Mutants of a minibinder against a Dyadobacter HPt domain-containing protein

The target was an HPt domain-containing protein from Dyadobacter, represented by this sequence: MIDLSLLKNLMSGDEKLVARFILIFKTQVPAQVRQLPGLCENQEWEELSTSFHSLKTQFSYLGITEFAEQMREMEENVDNGDTSSIAAGISQFIKAFDQFMQAEFPENSL

The starting minibinder had this sequence: KSARYLMLERIAKYSKSATAKGFAKEALANYELLEKAQAELAREEAKPTRNSPEGKAIILAIKDRIHYYKTQIMIKENLAFSIERDENQ

Every structure and every effect on binding described here came from computation rather than experiment.

The M74R mutant was predicted to bind less tightly than the starting sequence, which remained the working design. Met74, on the binder's third helix, had rested against target Gln58, whereas arginine formed a hydrogen bond to target Ser54. That bond apparently did not repay the lost packing.

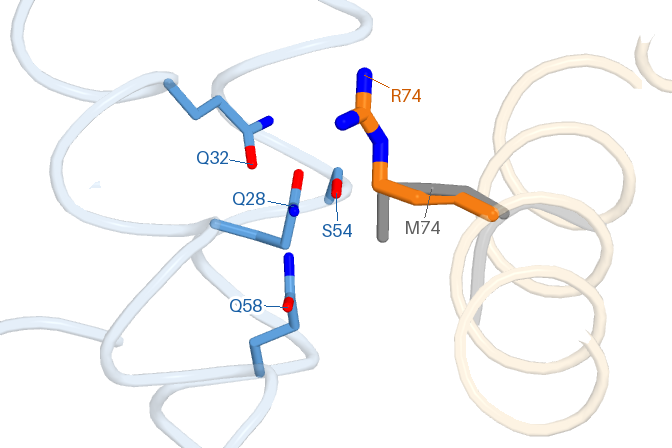
M74R with target Gln28, Gln32, Ser54 and Gln58, the old side chain in gray, the new in orange and target residues in blue. In every panel, a dashed line is a polar contact in that particular model; the text counts only contacts that most of the models share.

For H67Y/Q72T/S82R, predicted affinity fell sharply. The edits replaced three hydrogen-bonding binder residues: His67 had bonded to target Ser49 and Glu75, Gln72 to target Tyr61, and Ser82 to target Arg20. The mutant could not be placed reliably on the target, and no single edit could be blamed.

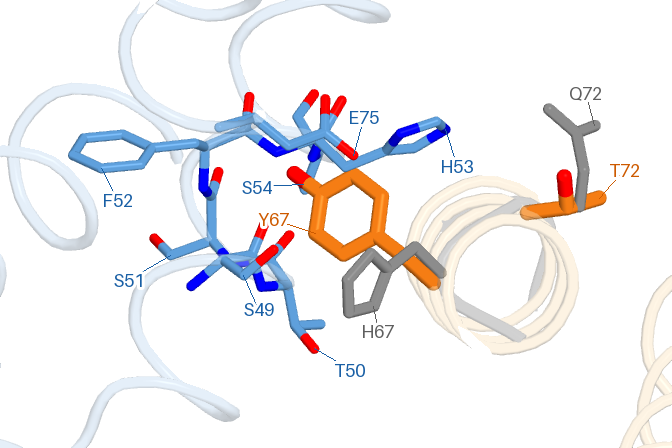
H67Y and Q72T, overlaid on the working design's pose, with target Ser49, His53 and Glu75.

T71Q was expected to weaken binding greatly. Binder Thr71 had nestled against target His53, Ser54 and Thr57. The longer glutamine may not have fitted there, although the modelled complex was too uncertain to show this.

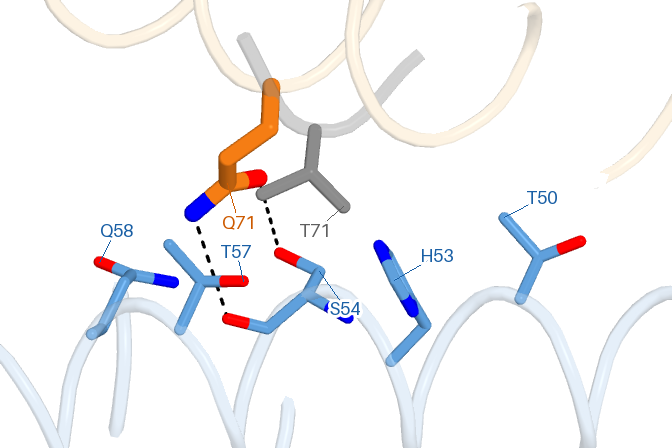
T71Q with target His53, Ser54 and Thr57.

Relative to the working design, H67L/M74Y/N78F made the predicted interaction much weaker. Leucine could not form the hydrogen bonds of binder His67, and aromatic rings replaced the side chains touching target Gln58 and Ile24. No dependable arrangement emerged, leaving both lost polarity and added bulk as possible causes.

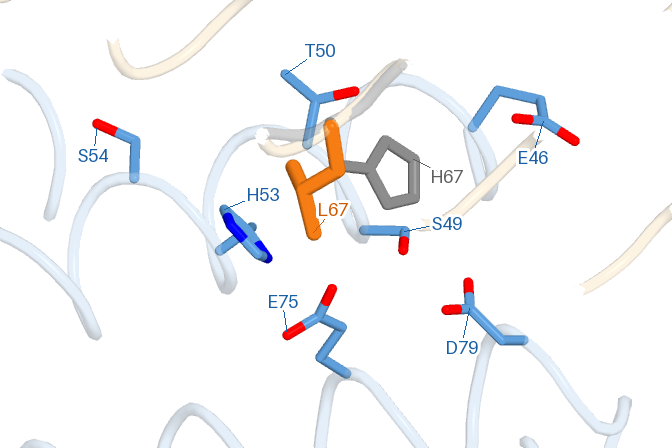
H67L, overlaid on the working design's pose, with target Ser49, Thr50, His53 and Glu75.

The K63R/T71N/M74L mutant looked like a large step backward in predicted binding. Binder Lys63 had lacked a steady partner, while Thr71 and Met74 had covered the target surface around Ser54 and Gln58. Disturbing that patch may explain why the mutant found no clear placement, but these edits were not tested separately.

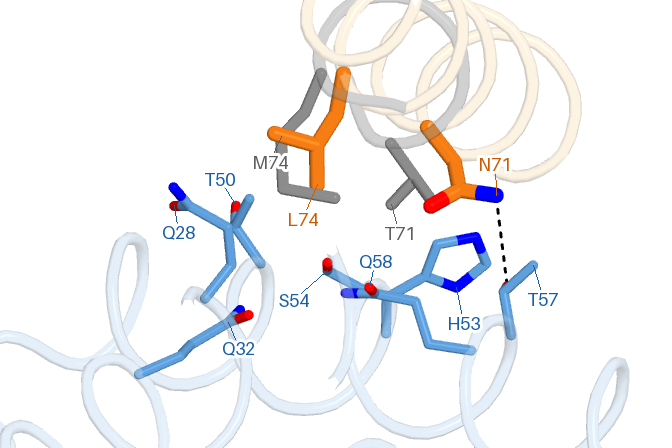
T71N and M74L with target His53, Ser54, Thr57 and Gln58.

The computed change in binding for Q72L was a large decrease. Leucine could not replace the hydrogen bond from binder Gln72 to target Tyr61, and the complex became poorly defined. This suggested that the polar contact helped to position the helix.

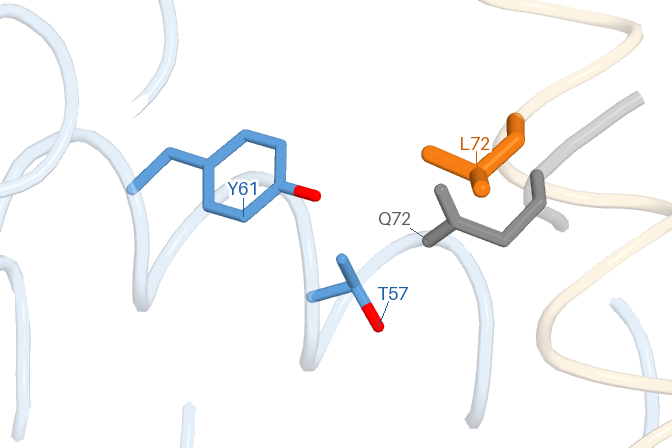
Q72L with target Thr57 and Tyr61.

The S82Y mutant was predicted to bind far less tightly than the working design. Binder Ser82 had touched target Arg20 and Ile24, holding the arginine through hydrogen bonds that included a backbone interaction. Tyrosine gave no trustworthy pose, perhaps because its ring was too large for such a close approach.

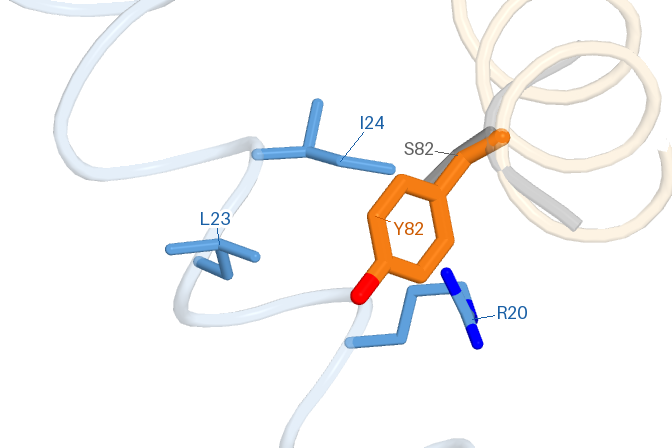
S82Y, overlaid on the working design's pose, with target Arg20, Leu23 and Ile24.

For E87L, predicted affinity rose, and the edit entered the working design. Neither glutamate nor leucine at this position, near the binder's C-terminus, touched the target consistently, so the contacts did not explain the gain.

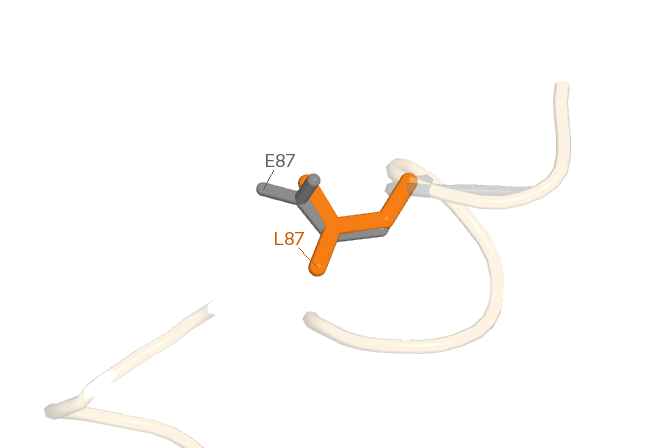
E87L, with no target residue close enough to be drawn.

Y68G was expected to improve binding and was also carried forward. Binder Tyr68, on the third helix, had only grazed target His53, and glycine did the same. Removing a bulky ring may have eased the fit, but the contacts offered no clear reason.

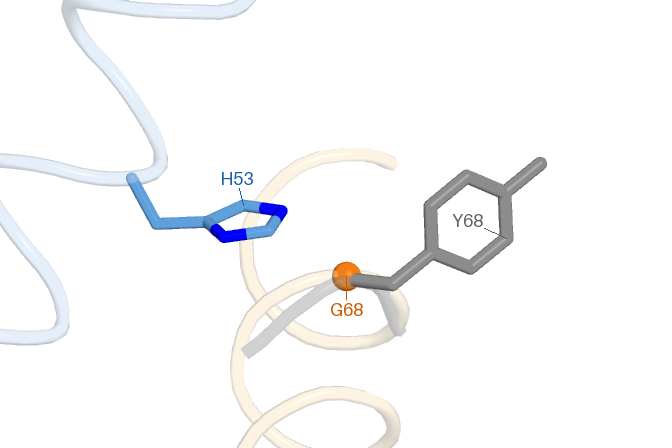
Y68G with target His53.

Relative to the working design, T19V/H67R/L79Q made the modelled interaction far weaker. Thr19, on the binder's second helix, had touched target Leu17. Binder His67 by now hydrogen-bonded to target Glu46 and Glu75, and binder Leu79 lay against target Arg20 and Ile24. Making that leucine polar could have been costly, but the complex was unresolved and the edits' effects could not be separated.

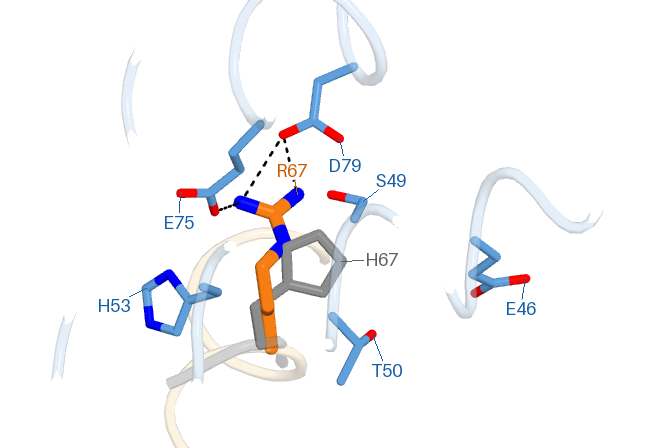
H67R with target Glu46, His53, Glu75 and Asp79.

T71Q, now made alongside the retained E87L and Y68G, again looked like a large setback in predicted binding. Binder Thr71 had contacted target Ser54 and Thr57, and glutamine once more left the placement uncertain. The repeat supported a need for a compact side chain here.

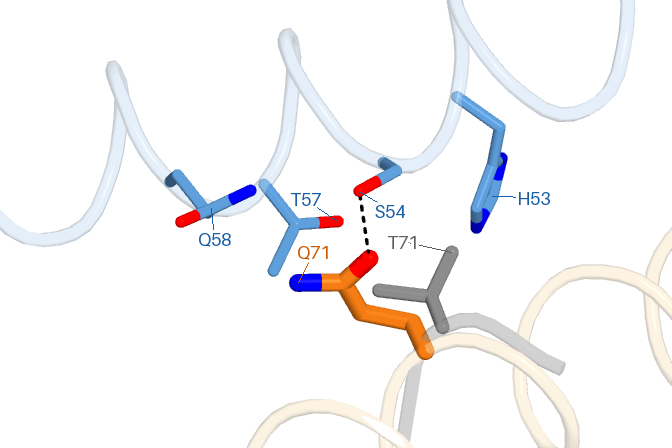
T71Q with target His53, Ser54, Thr57 and Gln58.

The computed change in binding for G68S was negligible, and the working design kept glycine. Serine likewise only brushed target His53. Binder position 68 therefore seemed to accept either small residue, with no special requirement for glycine.

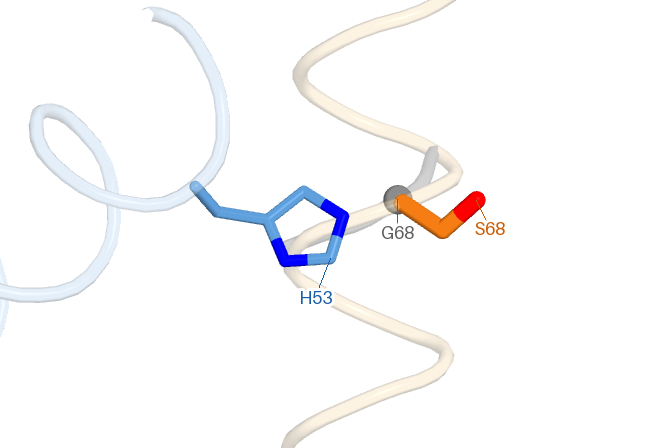
G68S with target His53.

The S82Q mutant was predicted to bind much less tightly than the working design. Glutamine still touched target Ile24 but lost the serine's hydrogen bonds and packing with target Arg20, and binder Ile75 parted from target Gln58. Together with S82Y, this suggested that hydrogen-bonding ability was not enough without small size.

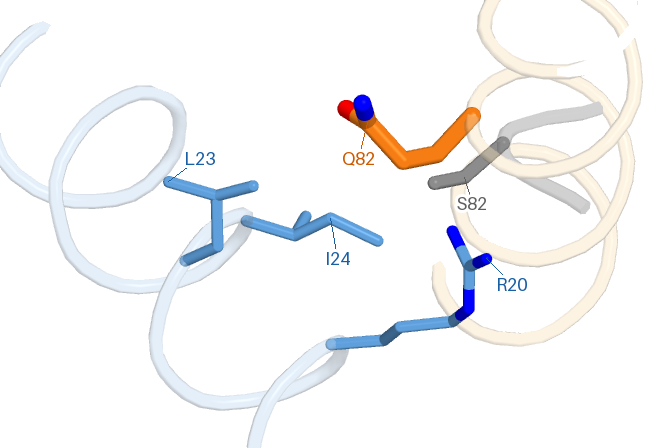
S82Q with target Arg20, Leu23 and Ile24.

For D64L/L79F/I83Y, predicted affinity dropped steeply. Replacing binder Asp64 removed a negative charge near target Glu75, in principle a relief. However, binder Leu79 and Ile83, both against target Arg20, became larger aromatic residues. Crowding there may have outweighed any benefit, though no reliable structure was available to check.

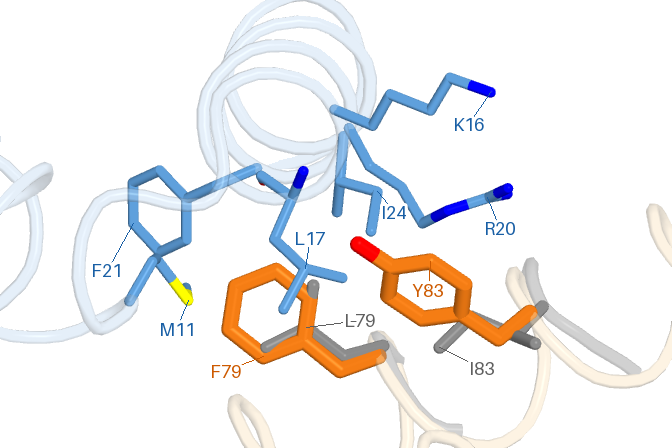
L79F and I83Y, overlaid on the working design's pose, with target Leu17, Arg20 and Ile24.

D64T/H67R/N78Q was expected to improve binding, and all three edits joined the working design. Binder Arg67 kept the histidine's packing against target Ser49, Thr50 and His53 while forming salt bridges to target Glu46, Glu75 and Asp79. Binder Thr64 only skimmed target His53 but no longer set a like charge beside Glu75. Binder Gln78 preserved the contact with target Ile24, while binder Lys70 lost its contact with target Thr50. Better charge matching probably contributed, although no edit was isolated. H67R had also appeared in the much poorer T19V/H67R/L79Q mutant, so the accompanying edits evidently mattered.

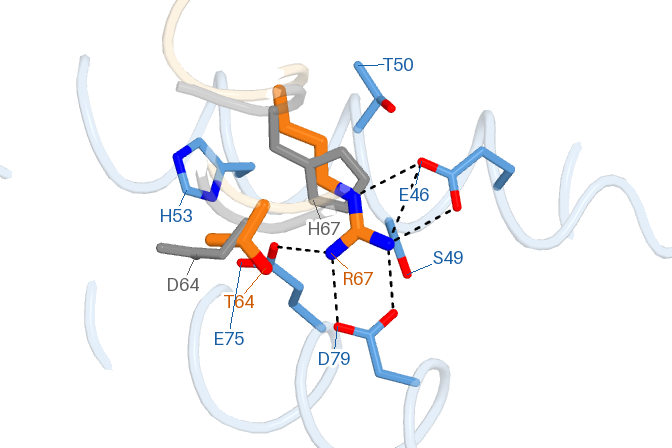
H67R and D64T with target Glu46, His53, Glu75 and Asp79.

Relative to the working design, K63L made the predicted interaction neither appreciably stronger nor weaker, and it was not kept. Binder Lys63 had scarcely reached target Glu46, whereas leucine settled against it, and binder Met74 gained a contact with target Gln28. The extra packing brought no evident benefit.

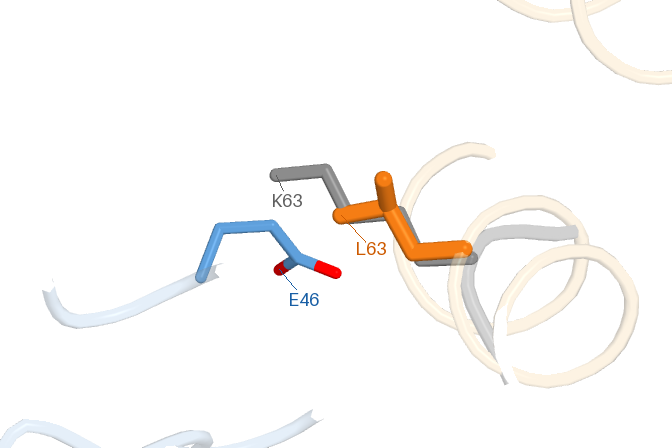
K63L with target Glu46.

The L60V/Q78V/L79F mutant looked like a major step backward in modelled binding. The two valines maintained the contacts with target Asp79 and Ile24, respectively. Binder Phe79 stayed on target Arg20 but exchanged Ile24 for Met11, Leu17 and Phe21, while binder Ile75 lost target Gln58. The ring may have displaced the helix: both mutants containing L79F fared badly, although each carried other edits.

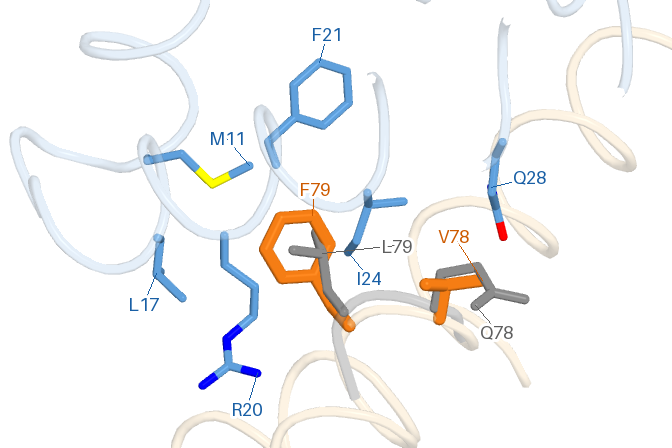
L79F and Q78V with target Met11, Leu17, Arg20, Phe21 and Ile24.

The computed change in binding for R67M was a large decrease, so arginine stayed. Methionine retained the packing against target Ser49, Thr50 and His53 but lost the salt bridges to Glu46, Glu75 and Asp79, and binder Ile75 again separated from target Gln58. This single edit suggested that packing at position 67 was insufficient without polar bonds to the acidic patch.

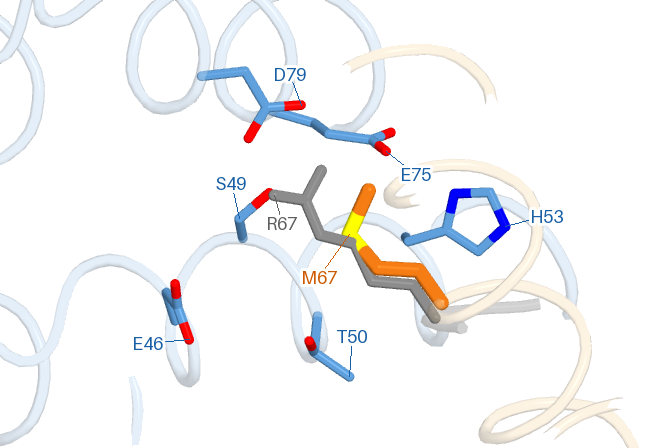
R67M with target Glu46, Ser49, Thr50, His53, Glu75 and Asp79.

The best design overall carried D64T/H67R/Y68G/N78Q/E87L and was predicted to bind far better than the start. Its sequence was: KSARYLMLERIAKYSKSATAKGFAKEALANYELLEKAQAELAREEAKPTRNSPEGKAIILAIKTRIRGYKTQIMIKEQLAFSIERDLNQ

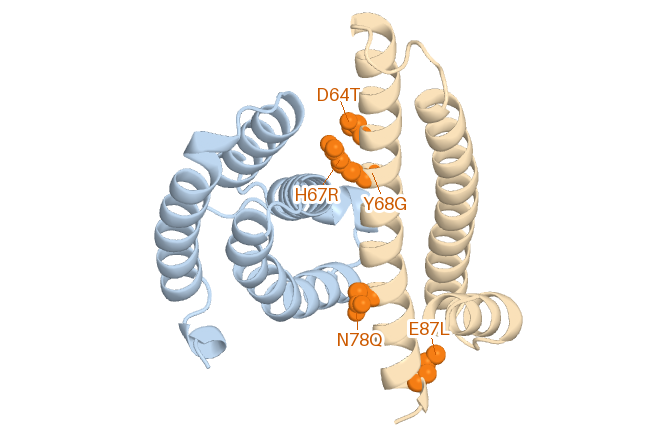
The final complex, with the target in pale blue, the binder in pale orange and side chains that differ from the start as orange spheres.

The predictions favored an interface carried by the binder's third helix, with complementary charges toward either end. At one end, they favored Arg67 facing target Glu46, Glu75 and Asp79, accompanied by a neutral residue at binder position 64. At the other, target Arg20 was held by a salt bridge from binder Asp86, hydrogen bonds from the small Ser82, and packing from the aliphatic Leu79 and Ile83. Between them, the preferred binder residues were a compact Thr71 against target Ser54 and Thr57, a polar Gln72 bonded to target Tyr61, and an uncharged Met74 against target Gln58. Further packing came from binder Ile75 on target Gln58 and Tyr61, Gln78 on target Ile24, Leu60 on target Asp79, and Thr19 and Phe23 on target Leu17.

A small residue at binder position 68 and leucine at 87 were also favored, for reasons the contacts did not reveal. The predictions argued against enlarging binder Thr71 or Ser82, making positions 67 or 72 nonpolar, placing arginine at 74 and, less certainly, placing an aromatic ring at 79.